Antibody Fv design against a DUF4224 domain-containing protein from Planctomycetia

Target sequence: MARPTHDKPISPDERQLAERLGFVTGKWYWIRRSDGSLSPHLFHRIEVDAQGNYVGQFFVGSFLRRFPLSAAVGEATMPRKR

Starting Fv, numbered sequentially along each chain: VH: QVQLQESGPGLVAPSQSLSITCTVSGFSLTSYNVNWVRQPPGKGLEWLGMIAFNDKLYYNSALKSRLSISKDNSKSQVFLKMNSLHTDDTARYYCARTRTDYIKYWGQGTTVTVSS VL: DIVLTQSPASLSASVGETVTITCRASGNLDNDLAWYQQKQGKSPQLLVYYASDLADGVPSRFSGSGSGTQYSLKINSLQPDDFGSYYCQHLGDDRVTFGGGTKLEIK

Structure prediction before any mutation:
């Protein structure tokens, strides 16, 4: 399957696949950036790239950026607001 | 169908202000980001800024002091204003929709000439 | 801030040839690199995103490749309709960056 555009709705099957891989839309994950630093980003949806690798769309500010799922090194638990 | 269309003044004198309207259809401004990009004649693409689905603003730092971007979600319009025009602001001005790391939908652009 | 340097700035090639255009980044892009074609008088059109994924409707003779700081767009079996300008683009944390462009002229 070609990679979906972000225009398409997230299907139940796509959401279920992401969840089996540990990724839930609307949760935060630590992303290892190219400079080695970690930053927390909100997960949006999963994709499969042209080589068949899993890729995630994450918010960086107001932009959705693509990172390989292997760049996500764990769920980032955000503090609850008081 | 997703469409964007720019409407601008055509000819503007130096030191005046430029105002361009981007009218969009086929999508909601509360779901997508709209970028402004310009291209001087015979030159490359220069990103000017973006207004996001959640109203957050991003500007090219070199131009930020002269730029203002706003939108009216109910009218499906995005506005670009640039103050203190110079002749080197002569360019074709595009609005373009994005949400991800690429830009698929572009307007046709509108040419603005800054000249006496 | 990421700077994108395209090379060559211009080139001429014959129909049927294969050409390669490069985009070098000042820092690692993690494949966040898109390619656009712009024909004279027209808006840019997306060719490739995420370094190597073809946009819908783009002929398979176009291919993107690369990683880290070095990326390429390859056009196999050049057609007359392929002449124009090509731009690479990166999305940073708070801005969009374009390369300087490559003008492709058909001999």
């Amino acid at each position: 399957m070609a990679r979906p555009t972000h225009d398409k709705p997230i299907s139940p099957d796509e959401r279920q696949l992401a969840e089996r891989l540990g990724f839930v839309t609307g949760k935060w994950y630590w992303i290892r950036r190219s400079d080695g630093s970690l930053s927390p980003h909100l997960f949006h949806r999963i994709e499969v790239d042209a080589q068949g690798n899993y890729v995630g769309q994450f918010f960086v500010g107001s932009f959705l950026r693509r990172f390989p799922l292997s760049a996500a090194v764990g769920e980032a638990t955000m503090p609850r607001k008081r | 169908q997703v469409q964007l269309q720019e409407s601008g003044p055509g000819l503007v004198a130096p030191s005046q202000s430029l105002s361009i309207t981007c009218t969009v259809s086929g999508f909601s401004l509360t779901s997508y980001n709209v970028n402004w990009v310009r291209q001087p004649p015979g030159k490359g693409l220069e990103w000017l800024g973006m207004i996001a689905f959640n109203d957050k603003l991003y500007y090219n730092s070199a131009l930020k002091s002269r730029l203002s971007i706003s939108k009216d979600n109910s009218k499906s319009q995005v506005f670009l204003k640039m103050n203190s025009l110079h002749t080197d602001d002569t360019a074709r001005y595009y609005c373009a929709r994005t949400r991800t790391d690429y830009i698929k939908y572009w307007g046709q652009g509108t040419t603005v000439t800054v000249s006496s | 801030d990421i700077v994108l340097t395209q090379s060559p700035a211009s080139l001429s090639a014959s129909v049927g040839e294969t050409v390669t255009i490069t985009c070098r980044a000042s820092g690692n892009l993690d494949n966040d690199l898109a390619w656009y074609q712009q024909k004279q008088g027209k808006s840019p059109q997306l060719l490739v995103y995420y370094a190597s994924d073809l946009a819908d409707g783009v002929p398979s003779r176009f291919s993107g490749s690369g990683s880290g700081t070095q990326y390429s767009l390859k056009i196999n079996s050049l057609q007359p309709d392929d002449f124009g300008s090509y731009y690479c683009q990166h999305l940073g944390d708070d801005r969009v960056t374009f390369g300087g462009g490559t003008k492709l002229e058909i001999k």

All structures and binding outcomes described here were predicted by computation, and none was measured.

Round 1. Light-chain D32E in CDR-L1 and L91N in CDR-L3 were together strongly disfavored by the calculation. Glu32 preserved the salt bridge to target Arg65, while Asn91 stayed against target Phe63 and added a backbone hydrogen bond to Arg65. However, heavy-chain Tyr58 lost its hydrogen bond to the backbone of target Ser62. That loss, or a polar amide replacing leucine beside an aromatic ring, may have been the cost. The starting design remained the current lead.

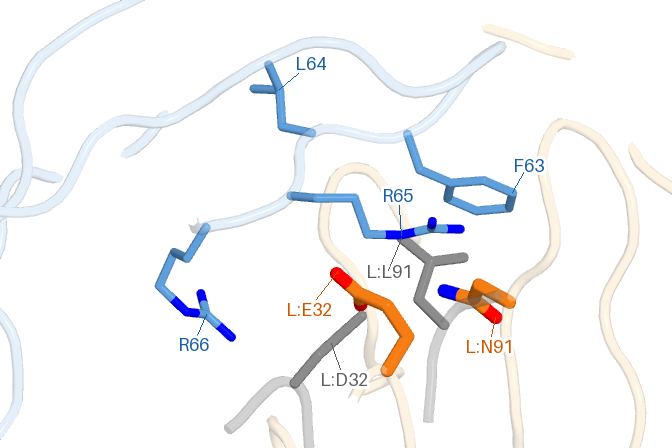
Light-chain L91N and D32E near target Phe63, Arg65 and Arg66, with old side chains gray, new ones orange and target residues blue. The close-ups each come from a single predicted structure, whose polar contacts are dashed; only those that persist from model to model count as bonds in the text.

Round 2. The calculation favored light-chain L29Y in CDR-L1, which entered the current lead. Leucine had grazed target Arg65, and tyrosine only brushed Arg65 and Ser34. Any benefit was probably indirect: neighboring light-chain Asp30 gained salt bridges to target Arg33 and Arg65, and light-chain Asp53 replaced heavy-chain Asp101 as the partner of target Arg66.

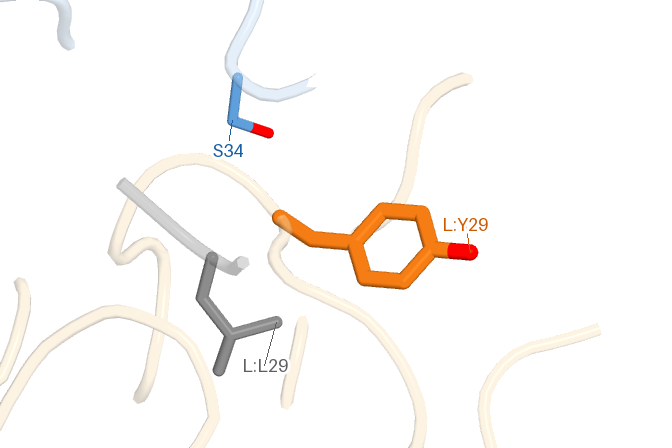
Light-chain L29Y beside target Ser34.

Round 3. Light-chain D30E in CDR-L1 made little difference and was not kept. Like aspartate, glutamate paired with target Arg33 and Arg65 and hydrogen-bonded to Ser34, although it rested against Ser34 instead of Phe67. This basic patch apparently accepted a carboxylate of either length.

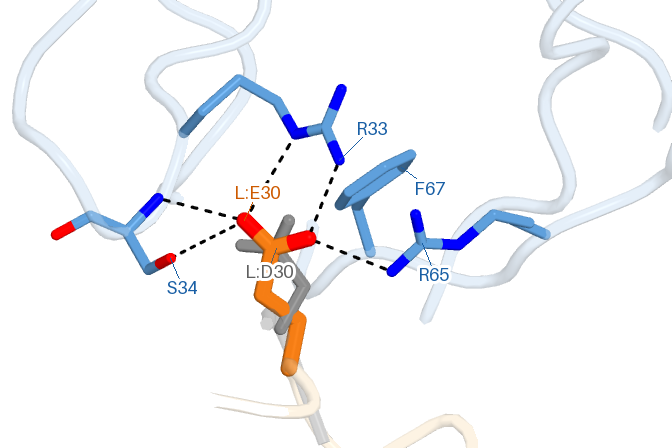
Light-chain D30E with target Arg33, Ser34, Arg65 and Phe67.

Round 4. Heavy-chain N33R in CDR-H1, combined with light-chain Y29W in CDR-L1 and L54I in CDR-L2, was heavily disfavored and discarded. Asn33 had hydrogen-bonded to the backbone of target Ser62, Tyr29 had lain at the edge of the interface, and the Leu54 backbone had bonded to target Arg3. The variant could not be placed reliably on the target. A long, charged arginine may have fitted poorly in place of a small amide, but no single change could be blamed.

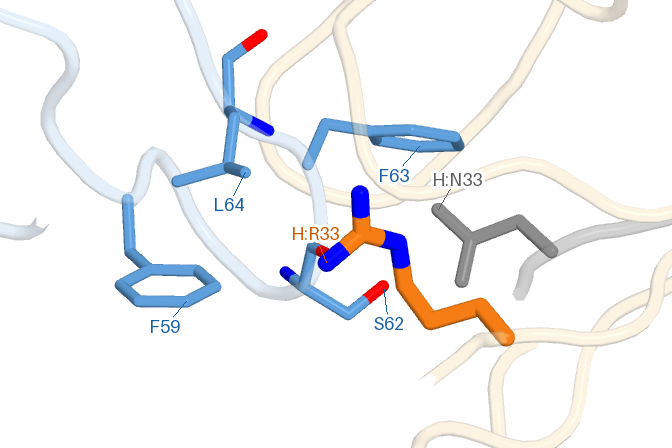
Heavy-chain N33R near target Phe59, Ser62, Phe63 and Leu64.

Round 5. Heavy-chain A52T and F53W, both in CDR-H2, were strongly disfavored, and the current lead stood. Threonine pressed closer to target Ser62 than alanine had, and tryptophan traded phenylalanine's packing against target Phe59 and Ser62 for a hydrogen bond to the Ser62 backbone. Heavy-chain Tyr58 lost its hold on that serine, suggesting that the added bulk displaced a more useful partner.

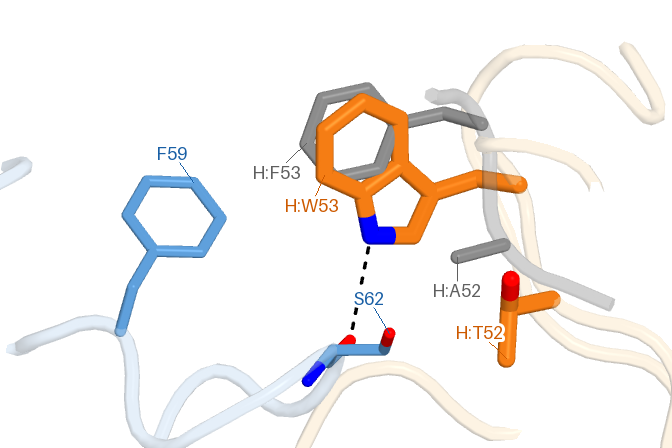
Heavy-chain F53W and A52T beside target Phe59 and Ser62.

Round 6. The calculation strongly disfavored heavy-chain T100H in CDR-H3 with light-chain N28S in CDR-L1 and D93V in CDR-L3, so none was retained. His100 lay against target Leu64 instead of His6, and Ser28 lost the backbone hydrogen bond to target Ser34. Uncharged Val93 gave up aspartate's salt bridges to target Arg33 and Arg65, a plausible major cost. Heavy-chain Asn54 and Tyr58 also lost hydrogen bonds to target Ser62.

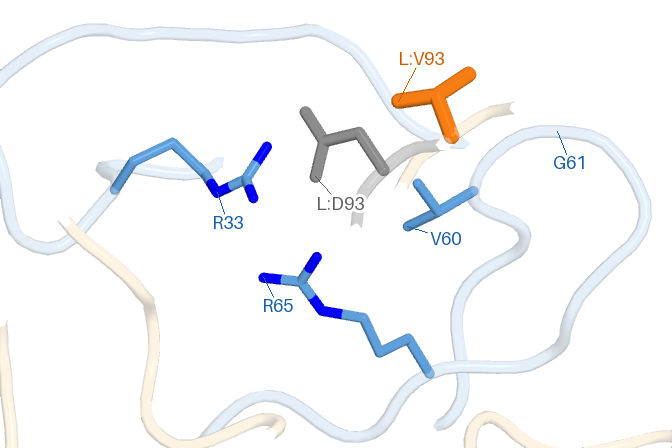
Light-chain D93V with target Arg33, Val60, Gly61 and Arg65.

Round 7. On its own, light-chain D94I in CDR-L3 was sharply disfavored and was dropped. Aspartate had made only glancing contact with target Phe63, yet the isoleucine variant gave no dependable model of the complex. The contacts did not explain so large an effect.

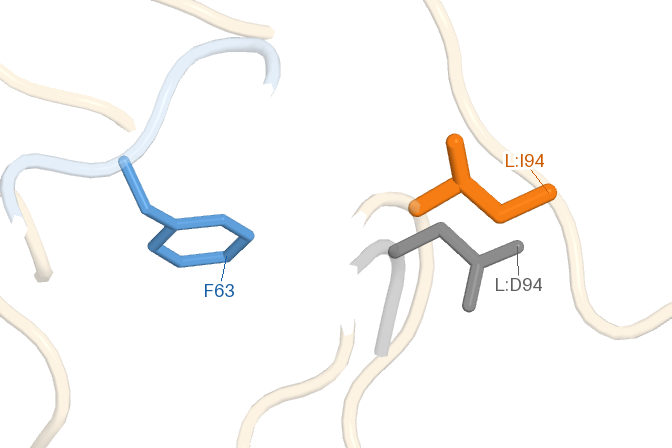
Light-chain D94I near target Phe63.

Round 8. Heavy-chain N33D in CDR-H1 and light-chain D53E in CDR-L2 were disfavored as a pair, leaving the current lead in place. Asp33, lacking asparagine's side-chain donor, lost the hydrogen bond to the backbone of target Ser62. Glu53 kept the salt bridge to target Arg66 but lost the one to Arg3 and approached the like-charged Asp49. Either change could have contributed.

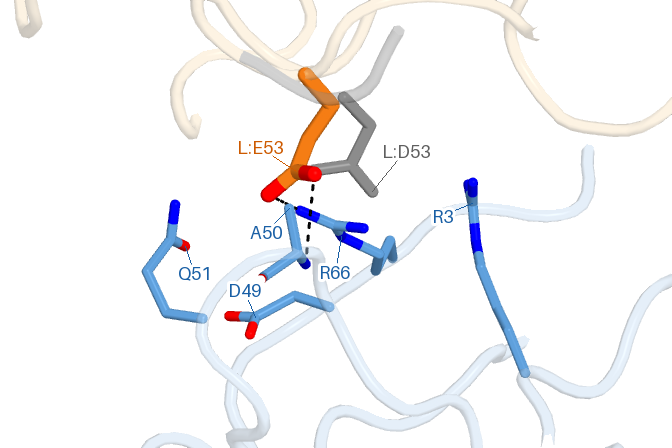
Light-chain D53E among target Arg3, Asp49, Ala50, Gln51 and Arg66.

Round 9. Heavy-chain R99Y in CDR-H3 and light-chain R95K in CDR-L3 were favored, and both joined the current lead. Arg99 had met target Leu64 through packing and a backbone hydrogen bond. Tyr99 instead lay against target His6 and Asp7 and bonded to the His6 backbone, while heavy-chain Thr100 and Asp101 engaged target Arg66. Position 95 skimmed target Phe63 as before, so the rearranged CDR-H3 seemed the likelier source of the gain.

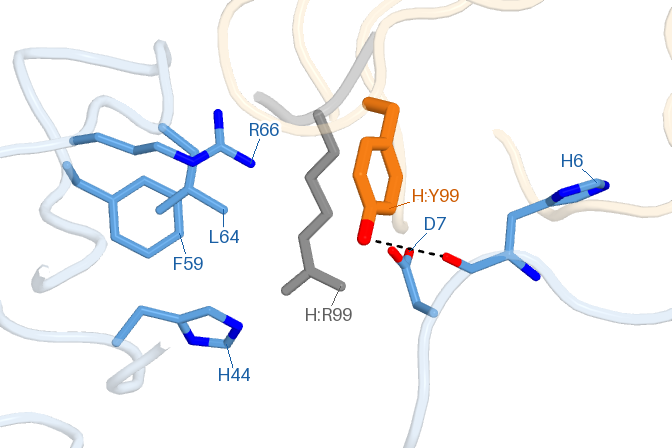
Heavy-chain R99Y with target His6, Asp7, Leu64 and Arg66.

Round 10. The calculation favored heavy-chain D101G in CDR-H3 together with light-chain D30E in CDR-L1 and the reversion K95R in CDR-L3, making this the current lead. Gly101 surrendered the backbone hydrogen bond to target Leu64 and the salt bridge to Arg66. In exchange, heavy-chain Tyr102 and the Thr100 backbone engaged Arg66, perhaps because glycine let the loop settle differently. Glu30 bridged to target Arg65 as well as Arg33, and Arg95 remained peripheral. D30E had been neutral in an earlier background, and its share here was unresolved.

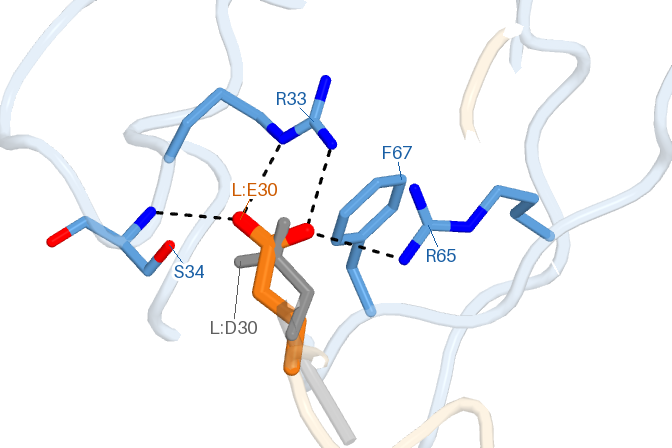
Light-chain D30E beside target Arg33, Ser34, Arg65 and Phe67.

Round 11. Heavy-chain Y32T in CDR-H1, with light-chain Y50L in CDR-L2 and D93E in CDR-L3, was disfavored and set aside. Thr32 lost tyrosine's hydrogen bond to target Asp7, and Leu50 still covered target Val55 and Arg66 but no longer reached Asp49. Glu93 preserved the salt bridges to target Arg33 and Arg65, so shortening the tyrosines was the more plausible cost.

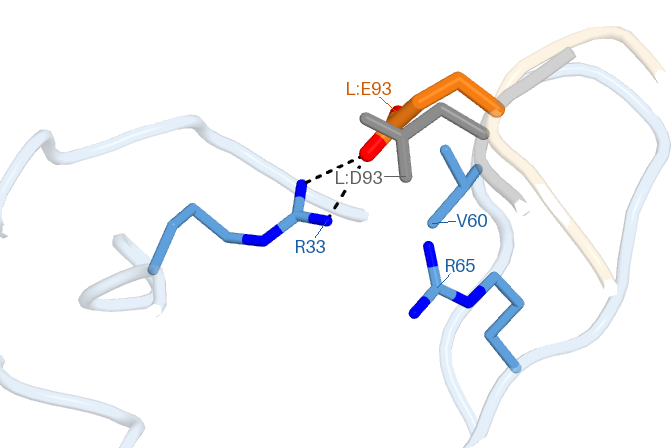
Light-chain D93E with target Arg33, Val60 and Arg65.

Round 12. The calculation was indifferent to heavy-chain T100S in CDR-H3, and the current lead was unchanged. Threonine had rested against target His6 and hydrogen-bonded to Arg66, whereas serine bonded to target Glu47 and Gln57. The small hydroxyl side chain appeared to exchange one set of partners for another of similar worth.

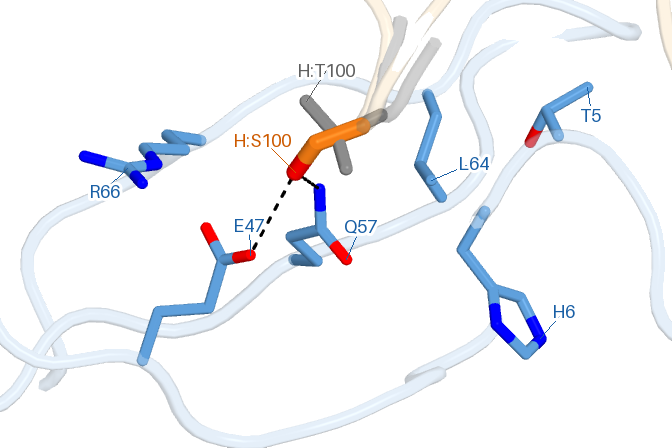
Heavy-chain T100S among target His6, Glu47, Gln57 and Arg66.

Round 13. Heavy-chain Y99F in CDR-H3, plus light-chain D94F and R95H in CDR-L3, was neither favored nor disfavored and was not adopted. Phe99 lay against target Asp7 as tyrosine had, suggesting that the ring mattered more than the hydroxyl. His95 stayed marginal, and Phe94 gained contact with target Val60, possibly offsetting a lost salt bridge between heavy-chain Arg97 and target Asp7. In this setting, light-chain position 94 tolerated a hydrophobic residue, in contrast to round 7.

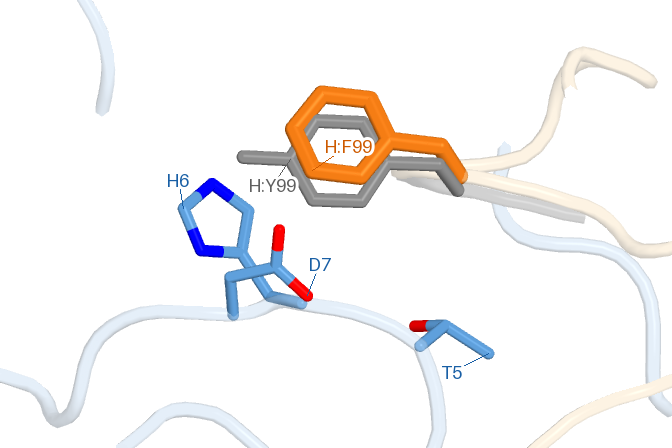
Heavy-chain Y99F near target Thr5, His6 and Asp7.

Round 14. Heavy-chain Y58F in CDR-H2 and light-chain Y50K in CDR-L2 were strongly disfavored and rejected. Phe58 kept its packing against target Ser62 and Phe63 but, without a hydroxyl, lost the hydrogen bonds to Ser62. Lys50 gave up contact with target Asp49 and Val55 and formed a salt bridge to Glu47, at the price of placing positive charge beside Arg66. Both the lost bonds and the repulsion may have counted.

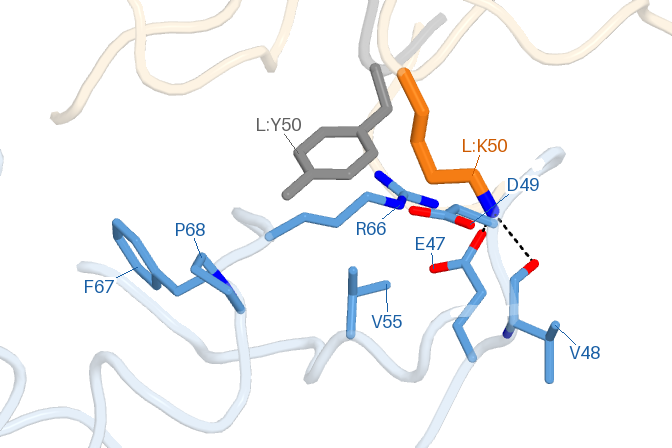
Light-chain Y50K among target Glu47, Asp49, Val55 and Arg66.

Round 15. Heavy-chain F53N in CDR-H2 with light-chain D53Y in CDR-L2 came out about level with the current lead, which was retained. Heavy-chain Phe53, by then against target Arg3 and Pro4, became an asparagine that just reached Ala2. Light-chain Tyr53 stayed beside target Asp49 but lost the hydrogen bond to the Ala50 backbone. These contacts seemed dispensable, unless removing an acid near Asp49 compensated for them.

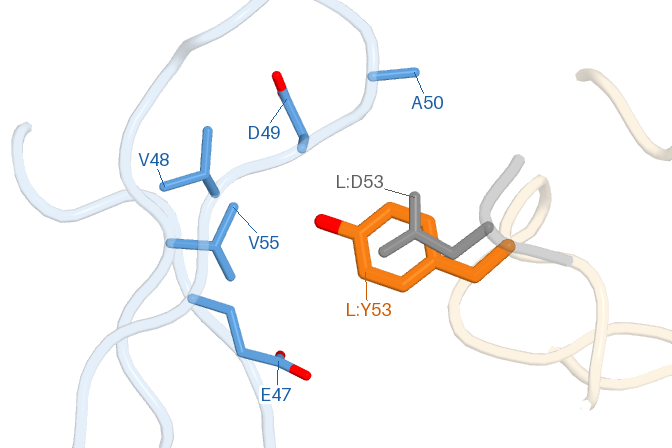
Light-chain D53Y near target Glu47, Asp49 and Ala50.

Round 16. Light-chain Y50Q and D53E, both in CDR-L2, drew no clear preference and were not carried forward. Gln50 held on to target Arg66 but left Asp49 and Val55. Glu53 kept the hydrogen bond to the backbone of target Ala50, though its charge lay near Asp49. The loop thus appeared tolerant, with no strict need for an aromatic ring at position 50.

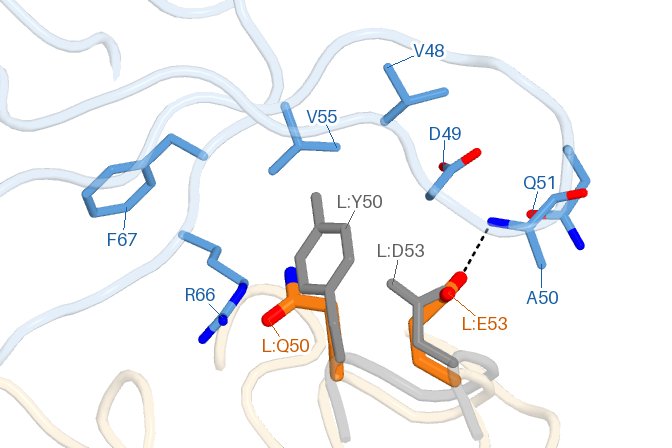
Light-chain D53E and Y50Q with target Asp49, Ala50, Val55 and Arg66.

Round 17. The calculation strongly disfavored heavy-chain N33Y in CDR-H1 and Y58D in CDR-H2, combined with light-chain N28F in CDR-L1, and the current lead stood. Tyr33 kept the hydrogen bond to the backbone of target Ser62 and added packing against Ser62 and Phe63. Asp58 retained only a bond to the serine side chain, while Phe28 lay against target Ser34 as asparagine had. The binding orientation shifted, suggesting that a ring at position 33 could not substitute for the one removed from 58.

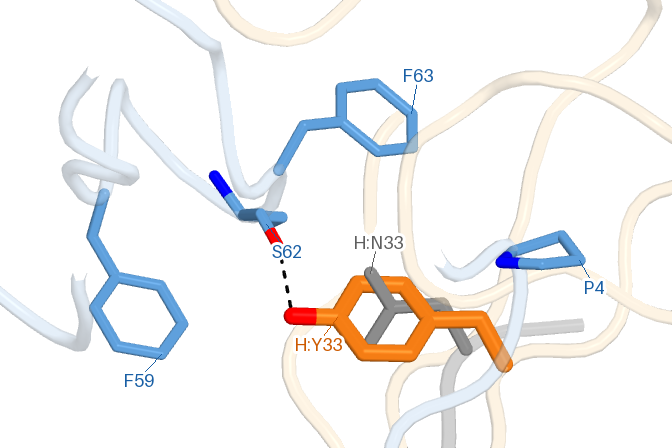
Heavy-chain N33Y near target Pro4, Phe59, Ser62 and Phe63.

Round 18. Heavy-chain T100S in CDR-H3 with the light-chain reversion Y29L in CDR-L1 was favored and became the current lead. Ser100 left target His6 but kept the hydrogen bonds to Arg66 and added one to Gln57, while heavy-chain Tyr32 settled against His6. Leu29 made a backbone hydrogen bond to target Arg65, which tyrosine had only grazed. Because T100S alone had been neutral, the gain probably came from the reversion or the pairing. Round 2 had favored the opposite change, so the preference at position 29 evidently depended on its surroundings.

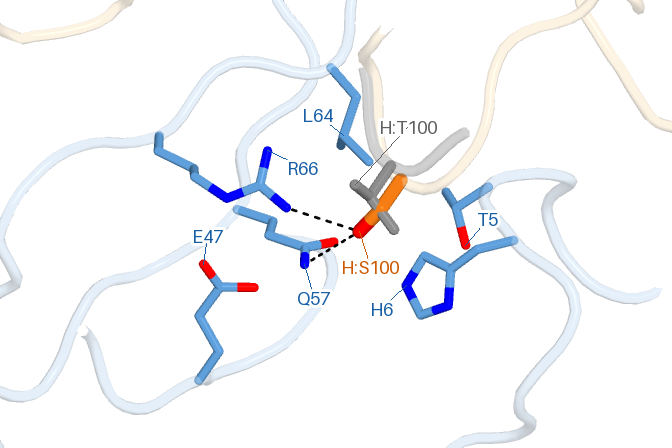
Heavy-chain T100S with target His6, Glu47, Gln57 and Arg66.

The design from round 18 was the best overall, with a confidently modelled interface, and the calculation strongly favored it over the start. Its net changes were heavy-chain R99Y, T100S and D101G, and light-chain D30E.

Final sequence: VH: QVQLQESGPGLVAPSQSLSITCTVSGFSLTSYNVNWVRQPPGKGLEWLGMIAFNDKLYYNSALKSRLSISKDNSKSQVFLKMNSLHTDDTARYYCARTYSGYIKYWGQGTTVTVSS VL: DIVLTQSPASLSASVGETVTITCRASGNLENDLAWYQQKQGKSPQLLVYYASDLADGVPSRFSGSGSGTQYSLKINSLQPDDFGSYYCQHLGDDRVTFGGGTKLEIK

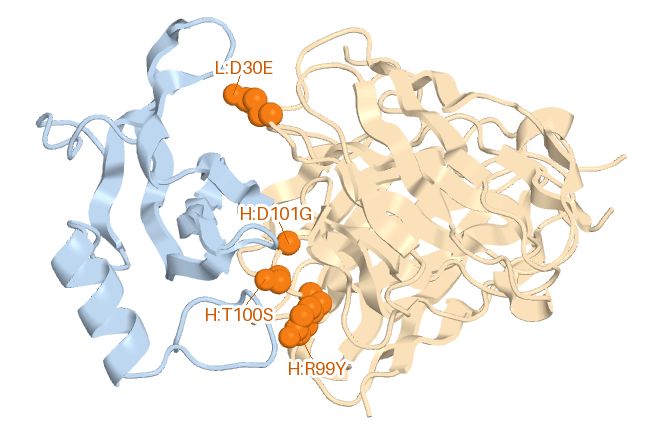
The whole final complex, with the target pale blue, the binder pale orange and side chains that differ from the start as orange spheres.

Against this target, the predictions favored acidic side chains at light-chain 30, 32 and 93, facing target Arg33 and Arg65. Around target Ser62 and Phe63, they favored the hydrogen bonds of heavy-chain Asn33 and Tyr58, with nonpolar support from heavy-chain Met50 and light-chain Leu91. In the heavy-chain CDR-H3, the preferred arrangement was an aromatic ring at 99 against target Asp7, a small hydroxyl side chain at 100 near Gln57 and Arg66, and glycine at 101. Heavy-chain Tyr32 supplied further contact with target His6 and Asp7.

The predictions argued against crowding target Ser62, weakening its bonds to heavy-chain Tyr58, removing the charge at light-chain 93 or placing lysine beside target Arg66, although each of these was seen only in combined changes. Isoleucine at light-chain 94 was disfavored even alone. Disruption around target Ser62 was the most recurrent feature of the strongly disfavored designs, making that site the first to preserve.